Mutating a minibinder against tubulin-specific chaperone A

An arginine juts from one helix of arthropod tubulin-specific chaperone A, with lysines nearby and a stretch of mixed acidic and hydrophobic surface beyond. This helical site was the target of a 91-residue minibinder.

Target sequence: MADPRIKQIKIKTGVVKRLAKEKLMYEKEADKEKAKLEKMQASGDADAYIIRKQEEVIKESLMMVPDTMKRYQMAYNELQEILVFKKN

Starting binder: GEILAKLDPVVLYFLLKRAVIAAEIVLEYVEDDDKEDPDFERKYKFAIAVFENFEKNKPKIKKILKENFPASAEDIIERIEKLAEKLRKIQ

Computed backbone of the complex, before any changes:
Amino acid sequence: MADPRIKQIKIKTGVVKRLAKEKLMYEKEADKEKAKLEKMQASGDADAYIIRKQEEVIKESLMMVPDTMKRYQMAYNELQEILVFKKN
Amino acid sequence: GEILAKLDPVVLYFLLKRAVIAAEIVLEYVEDDDKEDPDFERKYKFAIAVFENFEKNKPKIKKILKENFPASAEDIIERIEKLAEKLRKIQ
């Protein structure tokens, strides 16, 4: 059996990688929804109800960014602690 | 099963989007052997649960999405259907 800390490092590295990707994905989703809103407003085809719903979706996607960043920072710190301990 | 169809449309749409993002992450990193990781397992289970509920109420949910999010409905429906098929393959 390999050093159990190696397995821990692999797992925590995965958490950090996935959270970094998750943050980028929410930013991308917000940008896509903004582009859709701009297109709807330029065309004049959507009523105020539809526009408001799109604005709410953009807001929800953007609110996930700081939440995901906080979780990323926590996961990164945990990985850093394991790496320092392993070095010792 | 009917919980998704009873939600406020914005809450429904964003829940579906969160499940889509979770599924995309799971599929991209499935080779990392992270199934013992609580975060990976949570994302996998969340996506599966949402997609199963979507399938059970598909016509009603599609109607809600098309009526409230006409610019986004086709895209998210297509993403869900594709991702659900891929997730079933990695059991």
């Amino acid at each position: 059996m390999a050093d159990p800390r190696i397995k821990q490092i692999k797992i925590k590295t995965g958490v950090v990688k996935r959270l970094a990707k998750e943050k980028l994905m929410y930013e991308k989703e917000a940008d896509k929804e903004k582009a859709k809103l701009e297109k709807m407003q330029a065309s004049g085809d959507a009523d105020a109800y539809i526009i408001r719903k799109q604005e709410e979706v953009i807001k929800e996607s953007l609110m996930m960014v700081p939440d995901t960043m906080k979780r990323y920072q926590m996961a990164y710190n945990e990985l850093q602690e394991i790496l320092v301990f392993k070095k010792n | 099963g009917e919980i998704l169809a009873k939600l406020d449309p914005v809450v429904l749409y964003f829940l579906l989007k969160r499940a889509v993002i979770a599924a995309e992450i799971v599929l991209e990193y499935v080779e990392d052997d992270d199934k013992e990781d609580p975060d990976f397992e949570r994302k996998y289970k969340f996506a599966i649960a949402v997609f199963e509920n979507f399938e059970k109420n598909k016509p009603k949910i599609k109607k809600i999405l098309k009526e409230n999010f006409p610019a986004s409905a086709e895209d998210i429906i297509e993403r869900i259907e594709k991702l659900a098929e891929k997730l079933r393959k990695i059991q």

The structures were computed, and every change in binding reflects how a prediction model rated a variant's interface, with nothing measured.

That arginine, target R18, initially formed salt bridges with binder D37 and D39. The binder's second helix lay along the site, setting V10, Y13, F14, I21 and I25 against it. Mutations below always refer to the binder, and each design was built on and compared with the current lead, at first the starting sequence.

V10I/D34L/F69K/D75E sent computed binding sharply down. Binder V10 and F69 had both rested on target K53, and F69 on V57 too. A lysine at 69 may have repelled K53, but the variant had no reliable pose to test this against.

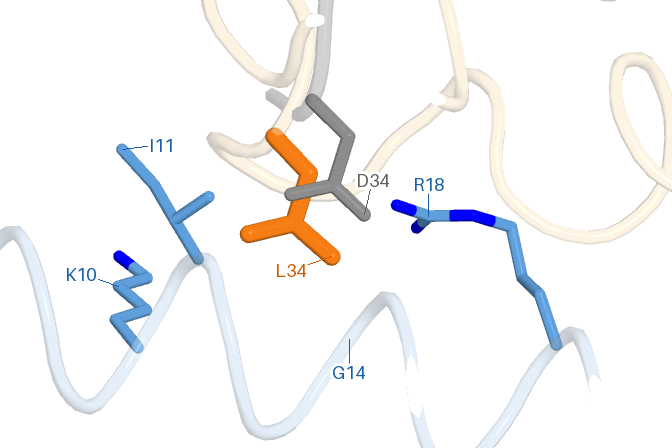
D34L beside target K10, I11, G14 and R18, with the old side chain gray, the new one orange and the target's residues blue. Throughout, dashed lines are the polar contacts of just the one model drawn; the text goes by what most predictions agree on, which may be fewer bonds.

V10A/Y13F/D33N/K43E scored below the current lead. The small alanine no longer reached target K53, and phenylalanine, lacking a hydroxyl, gave up the hydrogen bond to target E33. Reversing the charge at binder 43 removed its salt bridge with target E22, a plausible cost.

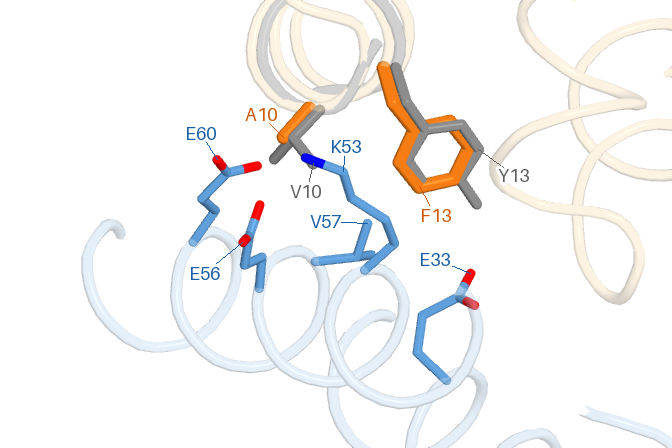
Y13F and V10A near target E33, K53, E56 and V57.

With E28M/D34A/F40Y/R42Q, predicted affinity fell steeply. Methionine still touched target K21 but could not pair with its charge as glutamate had, and the tyrosine at binder 40 lost the phenylalanine's contact with target R18.

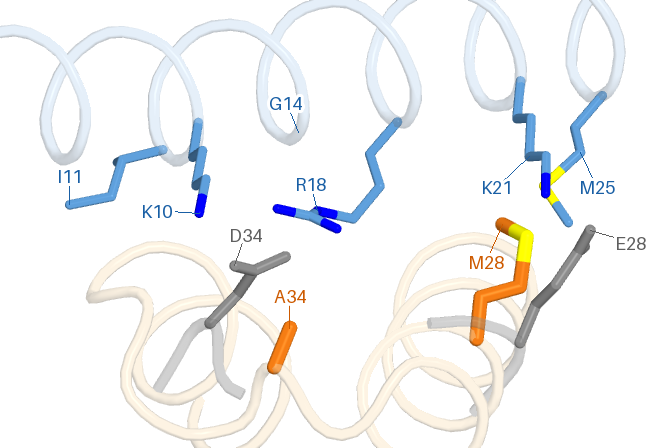
E28M and D34A with target I11, R18, K21 and M25.

E28D/D34E came out far behind in the prediction. Both mutations conserved charge: the shorter acid at 28 still paired with target K21, and position 34 gave up only glancing contacts. Binder E24 now lay near target E29, a like charge, but the contacts hardly explained so large a drop.

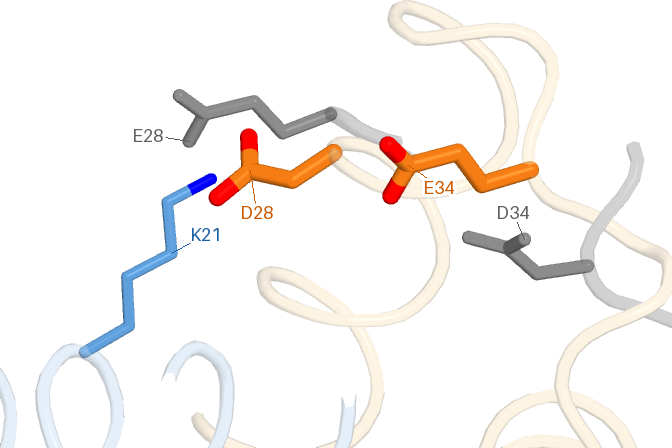
D34E and E28D with target K21, the old binder laid onto the new pose.

E24D/E28V/D34N/F69L was expected to reduce affinity. Leucine preserved the phenylalanine's packing on target K53 and V57, whereas valine turned the salt bridge with target K21 into a simple contact, perhaps the more costly exchange.

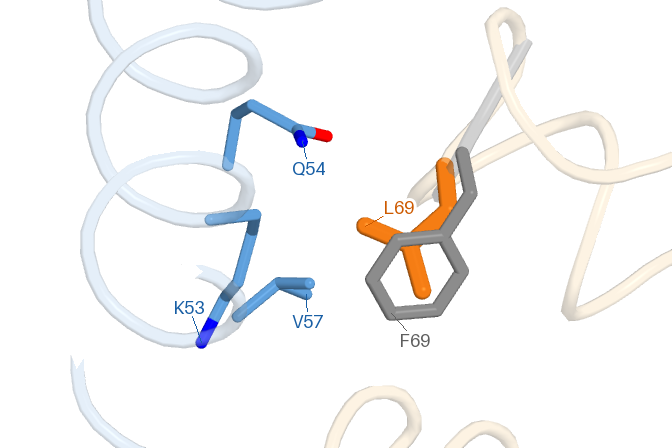
F69L against target K53, Q54 and V57.

Computed binding dropped heavily with V10Y/I21M/D34N/F69Y. Binder I21 had nestled against target M25, Y26 and E29. Flexible methionine there, or bulky tyrosine at 10, may have disturbed the helix's fit, though the model could not place this binder with confidence.

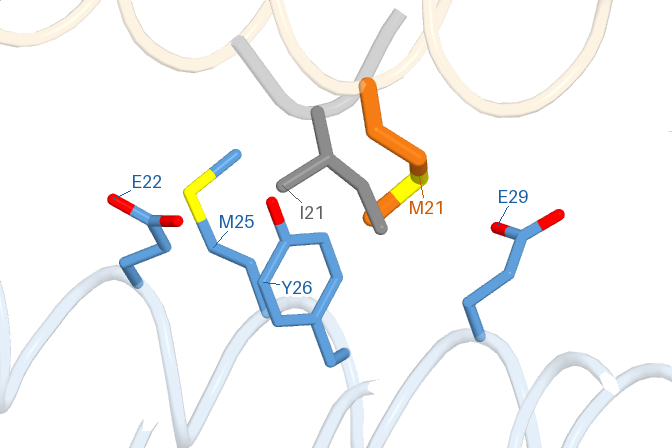
I21M among target E22, M25, Y26 and E29.

R18E/I21V/F40M/E67F scored far below the current lead. Binder R18 and I21 had both leaned on target Y26, so one neighbor of that ring changed charge while another shrank. No dependable complex emerged, leaving the cause open.

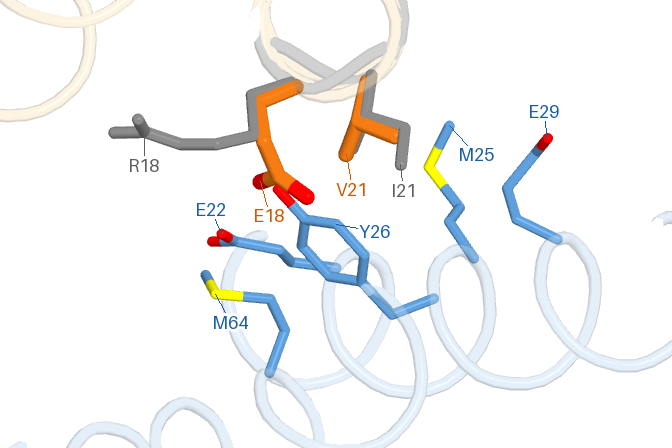
I21V and R18E near target M25, Y26 and M64, the variant laid onto the earlier design's pose.

For V10H/F40Y/S72R/R79N, predicted affinity plunged, and the pose was again uncertain. Binder S72 had hydrogen-bonded to target E33 and K36, where a long, positive arginine might fit poorly. Replacing binder R79 also took away a charged partner of target E29.

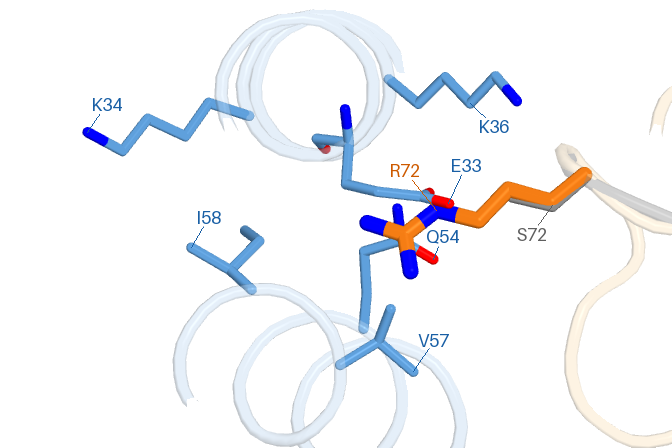
S72R near target E33, K36 and Q54, the variant laid onto the earlier design's pose.

D37Y/S72T was expected to reduce affinity greatly. Tyrosine kept the contact with target I11 but lost the salt bridge to target R18. Threonine touched target K36 without making either of the serine's hydrogen bonds. Both positions had traded polar interactions for bulk, and either could have been responsible.

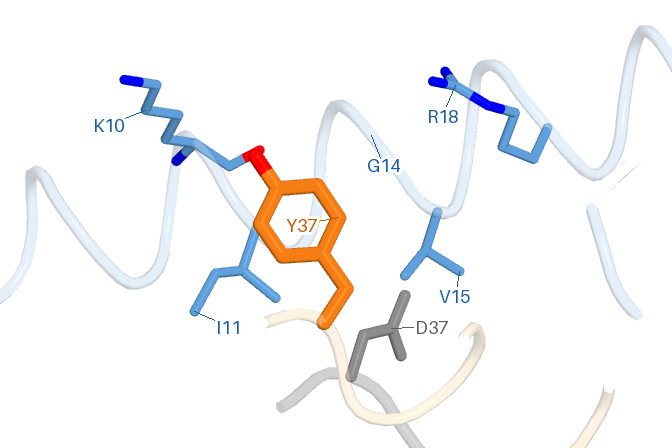
D37Y beside target I11, V15 and R18.

Y13F/R18K/E28W/D37K fell a long way behind in the prediction. Tryptophan spread over target K17, R18 and K21, but the salt bridge at 28 was gone, and the lysine at 37 made no lasting contact. Removing acids opposite such a basic patch probably outweighed the extra packing.

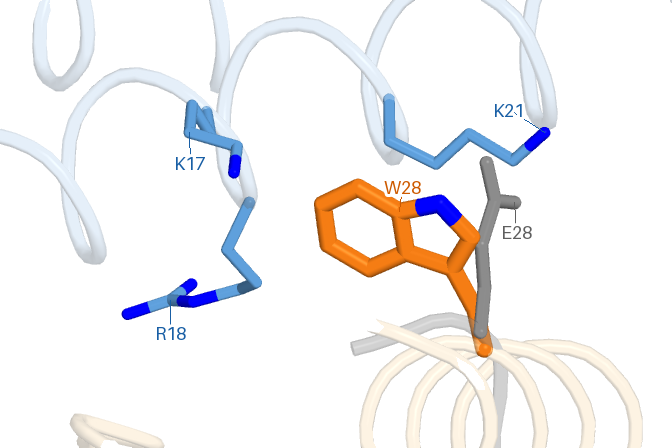
E28W against target K17, R18 and K21.

F14N/R18W/I25W/R42D lowered computed binding. Asparagine replaced broad aromatic packing with hydrogen bonds to target S61 and the V57 backbone, and the tryptophan at 18 reached target M64. Meanwhile, binder K17 lost its salt bridge to target E29, and binder E24 left M25. The bulky rings may have shifted the helix.

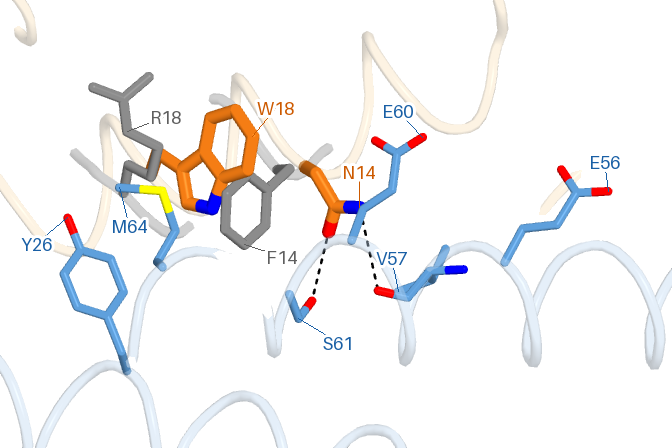
F14N and R18W near target Y26, V57, S61 and M64.

D37N/K43R raised predicted affinity and became the current lead. Asparagine exchanged the salt bridge with target R18 for a hydrogen bond and added another to the backbone of target I11, something an amide can donate and a carboxylate cannot. Arginine kept the bridge to target E22 and packed on target R18 despite their like charges. Either mutation could have driven the gain.

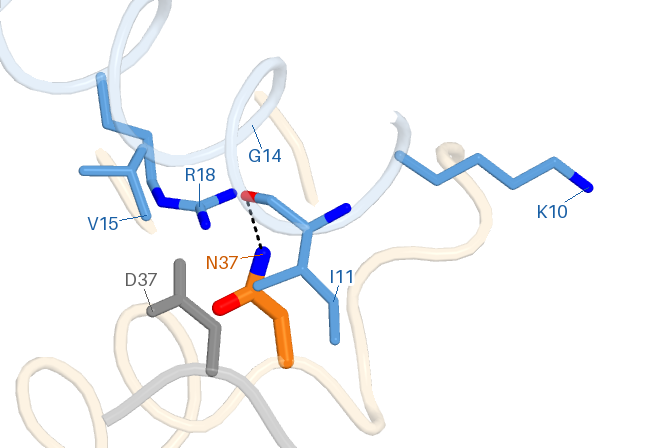
D37N with target I11, G14, V15 and R18.

Y13N/F14K/R18Q/N37I drove computed binding far down. It removed the aromatic rings lying on target V57 and M64, along with the amide bonded to the target I11 backbone. Together these losses may explain why no convincing pose was found.

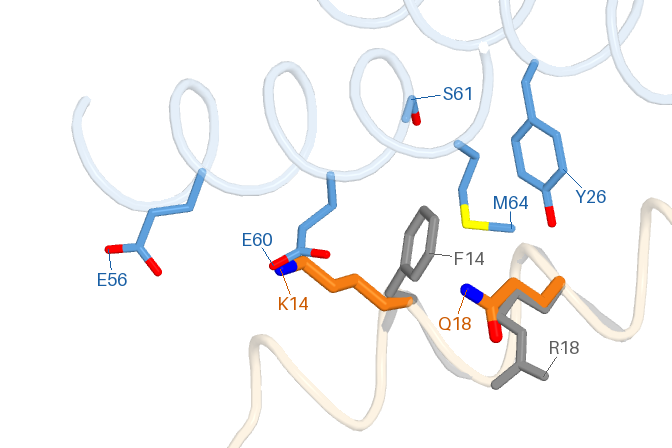
F14K and R18Q near target Y26, E60 and M64, the variant laid onto the earlier design's pose.

N37D/D39E/R43K/F46M came out behind in the prediction. Restoring aspartate recovered a salt bridge with target R18 but forfeited the backbone hydrogen bond. The longer acid at 39 left target V15 and R18 for R71, which brought it close to the like-charged target E22.

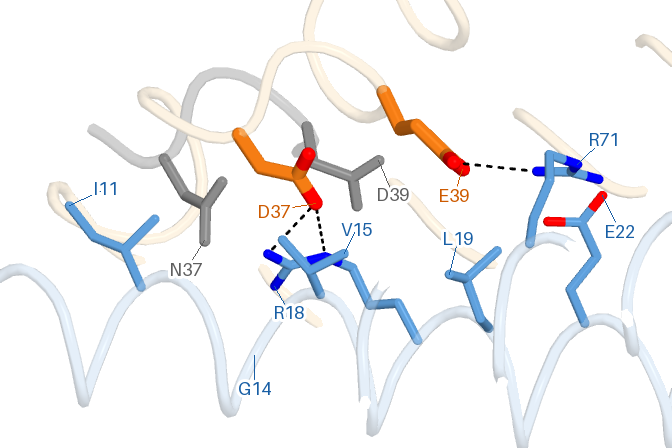
N37D and D39E with target V15, R18, E22 and R71.

Y13F/K17Q/A49G/D75E scored above the current lead and replaced it. Glutamine gave up the lysine's salt bridges to target E29 and E33 but hydrogen-bonded to target S61, while phenylalanine stayed on target V57. The glutamate at 75 paired with target K32 as well as K36, and binder E28 and D32 gained bridges to target R18. Y13F had also appeared in losing designs, so its effect could not be separated from its company.

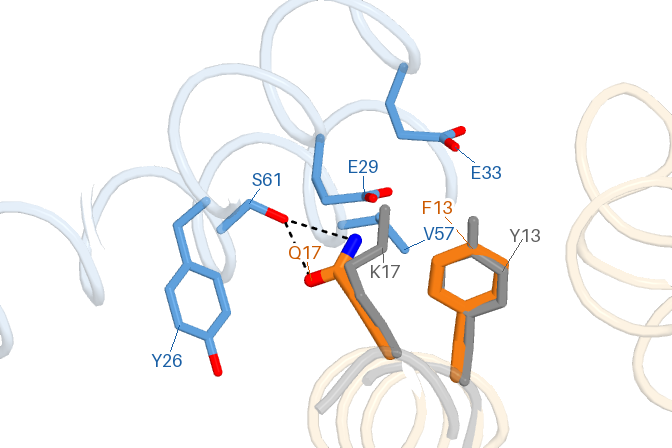
K17Q and Y13F near target E29, E33, V57 and S61.

Predicted affinity fell sharply with E28D/D34E/R43Y/E75D, which yielded no trustworthy pose. Binder E28 had spanned target R18 and K21, a reach aspartate might not manage, and tyrosine could not supply the positive charge that binder R43 had offered target E22.

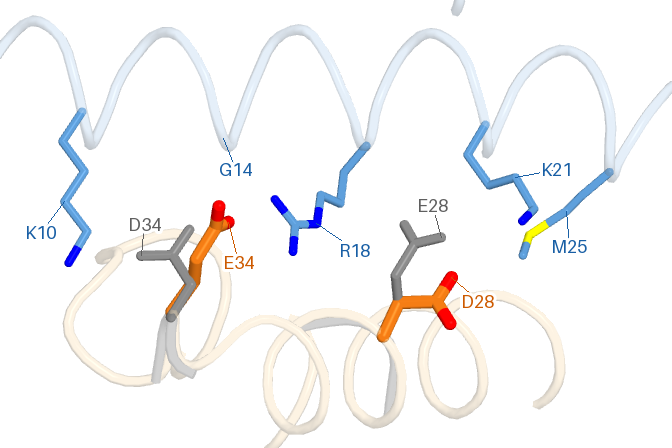
E28D and D34E near target R18 and K21, the variant laid onto the earlier design's pose.

F14R/D34E/F69I/E75D was expected to enhance affinity and took over as the current lead. Arginine turned a packing contact with target E60 into a salt bridge, a plausible source of the gain, though it let go of M64. Isoleucine held target V57 but not K53, and the acids at 34 and 75 kept their partners. Since D34E and E75D were tolerated here, suspicion for the preceding loss shifted toward E28D or R43Y.

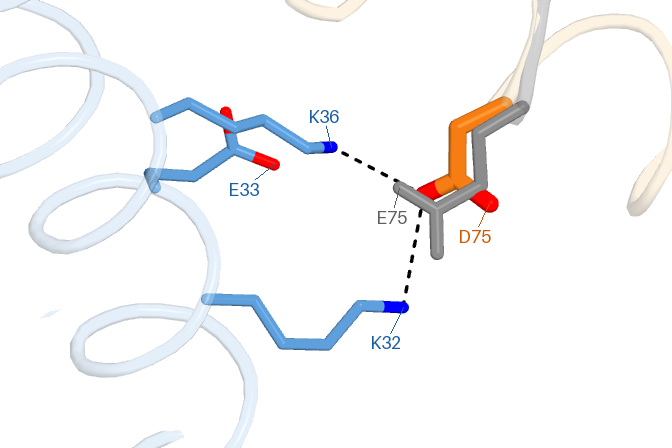
E75D beside target K32, E33 and K36.

P9S/E28D/Y29A/E67R brought computed binding down. The shorter acid at 28 retained target K21 but lost target R18, and alanine only grazed that arginine where tyrosine had rested against it. A looser hold on target R18 was a likely reason.

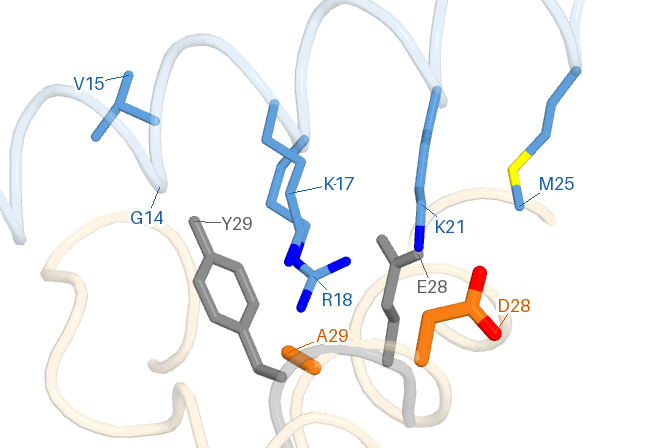
E28D and Y29A with target K17, R18 and K21.

The best design overall was therefore the lead produced by F14R/D34E/F69I/E75D. It differed from the start by Y13F/F14R/K17Q/D34E/D37N/K43R/A49G/F69I, scored far above it in predicted binding, and had a confidently modelled interface.

Final binder: GEILAKLDPVVLFRLLQRAVIAAEIVLEYVEDDEKENPDFERRYKFAIGVFENFEKNKPKIKKILKENIPASAEDIIERIEKLAEKLRKIQ

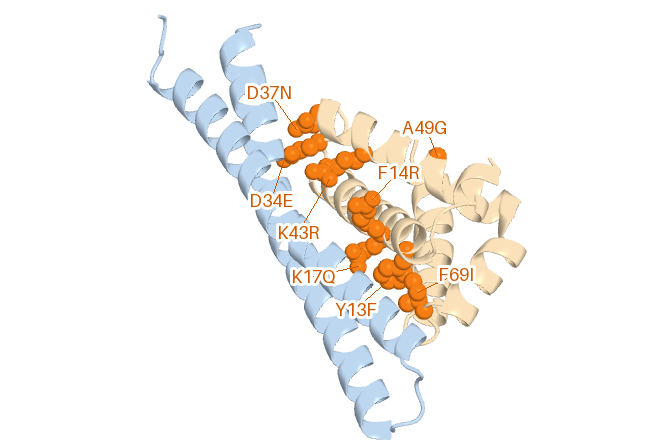
The final complex, with the target pale blue, the binder pale orange and side chains that differ from the start as orange spheres.

The predictions favored surrounding target K17, R18 and K21 with acids at binder 28, 32 and 34, with tyrosine 29 lying against the arginine. Glutamate seemed especially valuable at 28, where every replacement belonged to a losing design. They also favored an amide at 37 for the target I11 backbone, positive side chains at 14 and 43 for target E60 and E22, and glutamine at 17 between target E29 and S61. Binder V10, F13 and I69 covered target V57, while I21 and I25 covered target M25. Serine at 72 and an acid at 75 served the area around target K32, E33 and K36.

Designs that shortened or neutralized E28, enlarged V10 or S72, put a hydrophobic or basic residue at 37, or removed the positive charge at 43 all fared worse in the predictions. Because mutations always arrived in groups, these preferences remained inferences about combinations.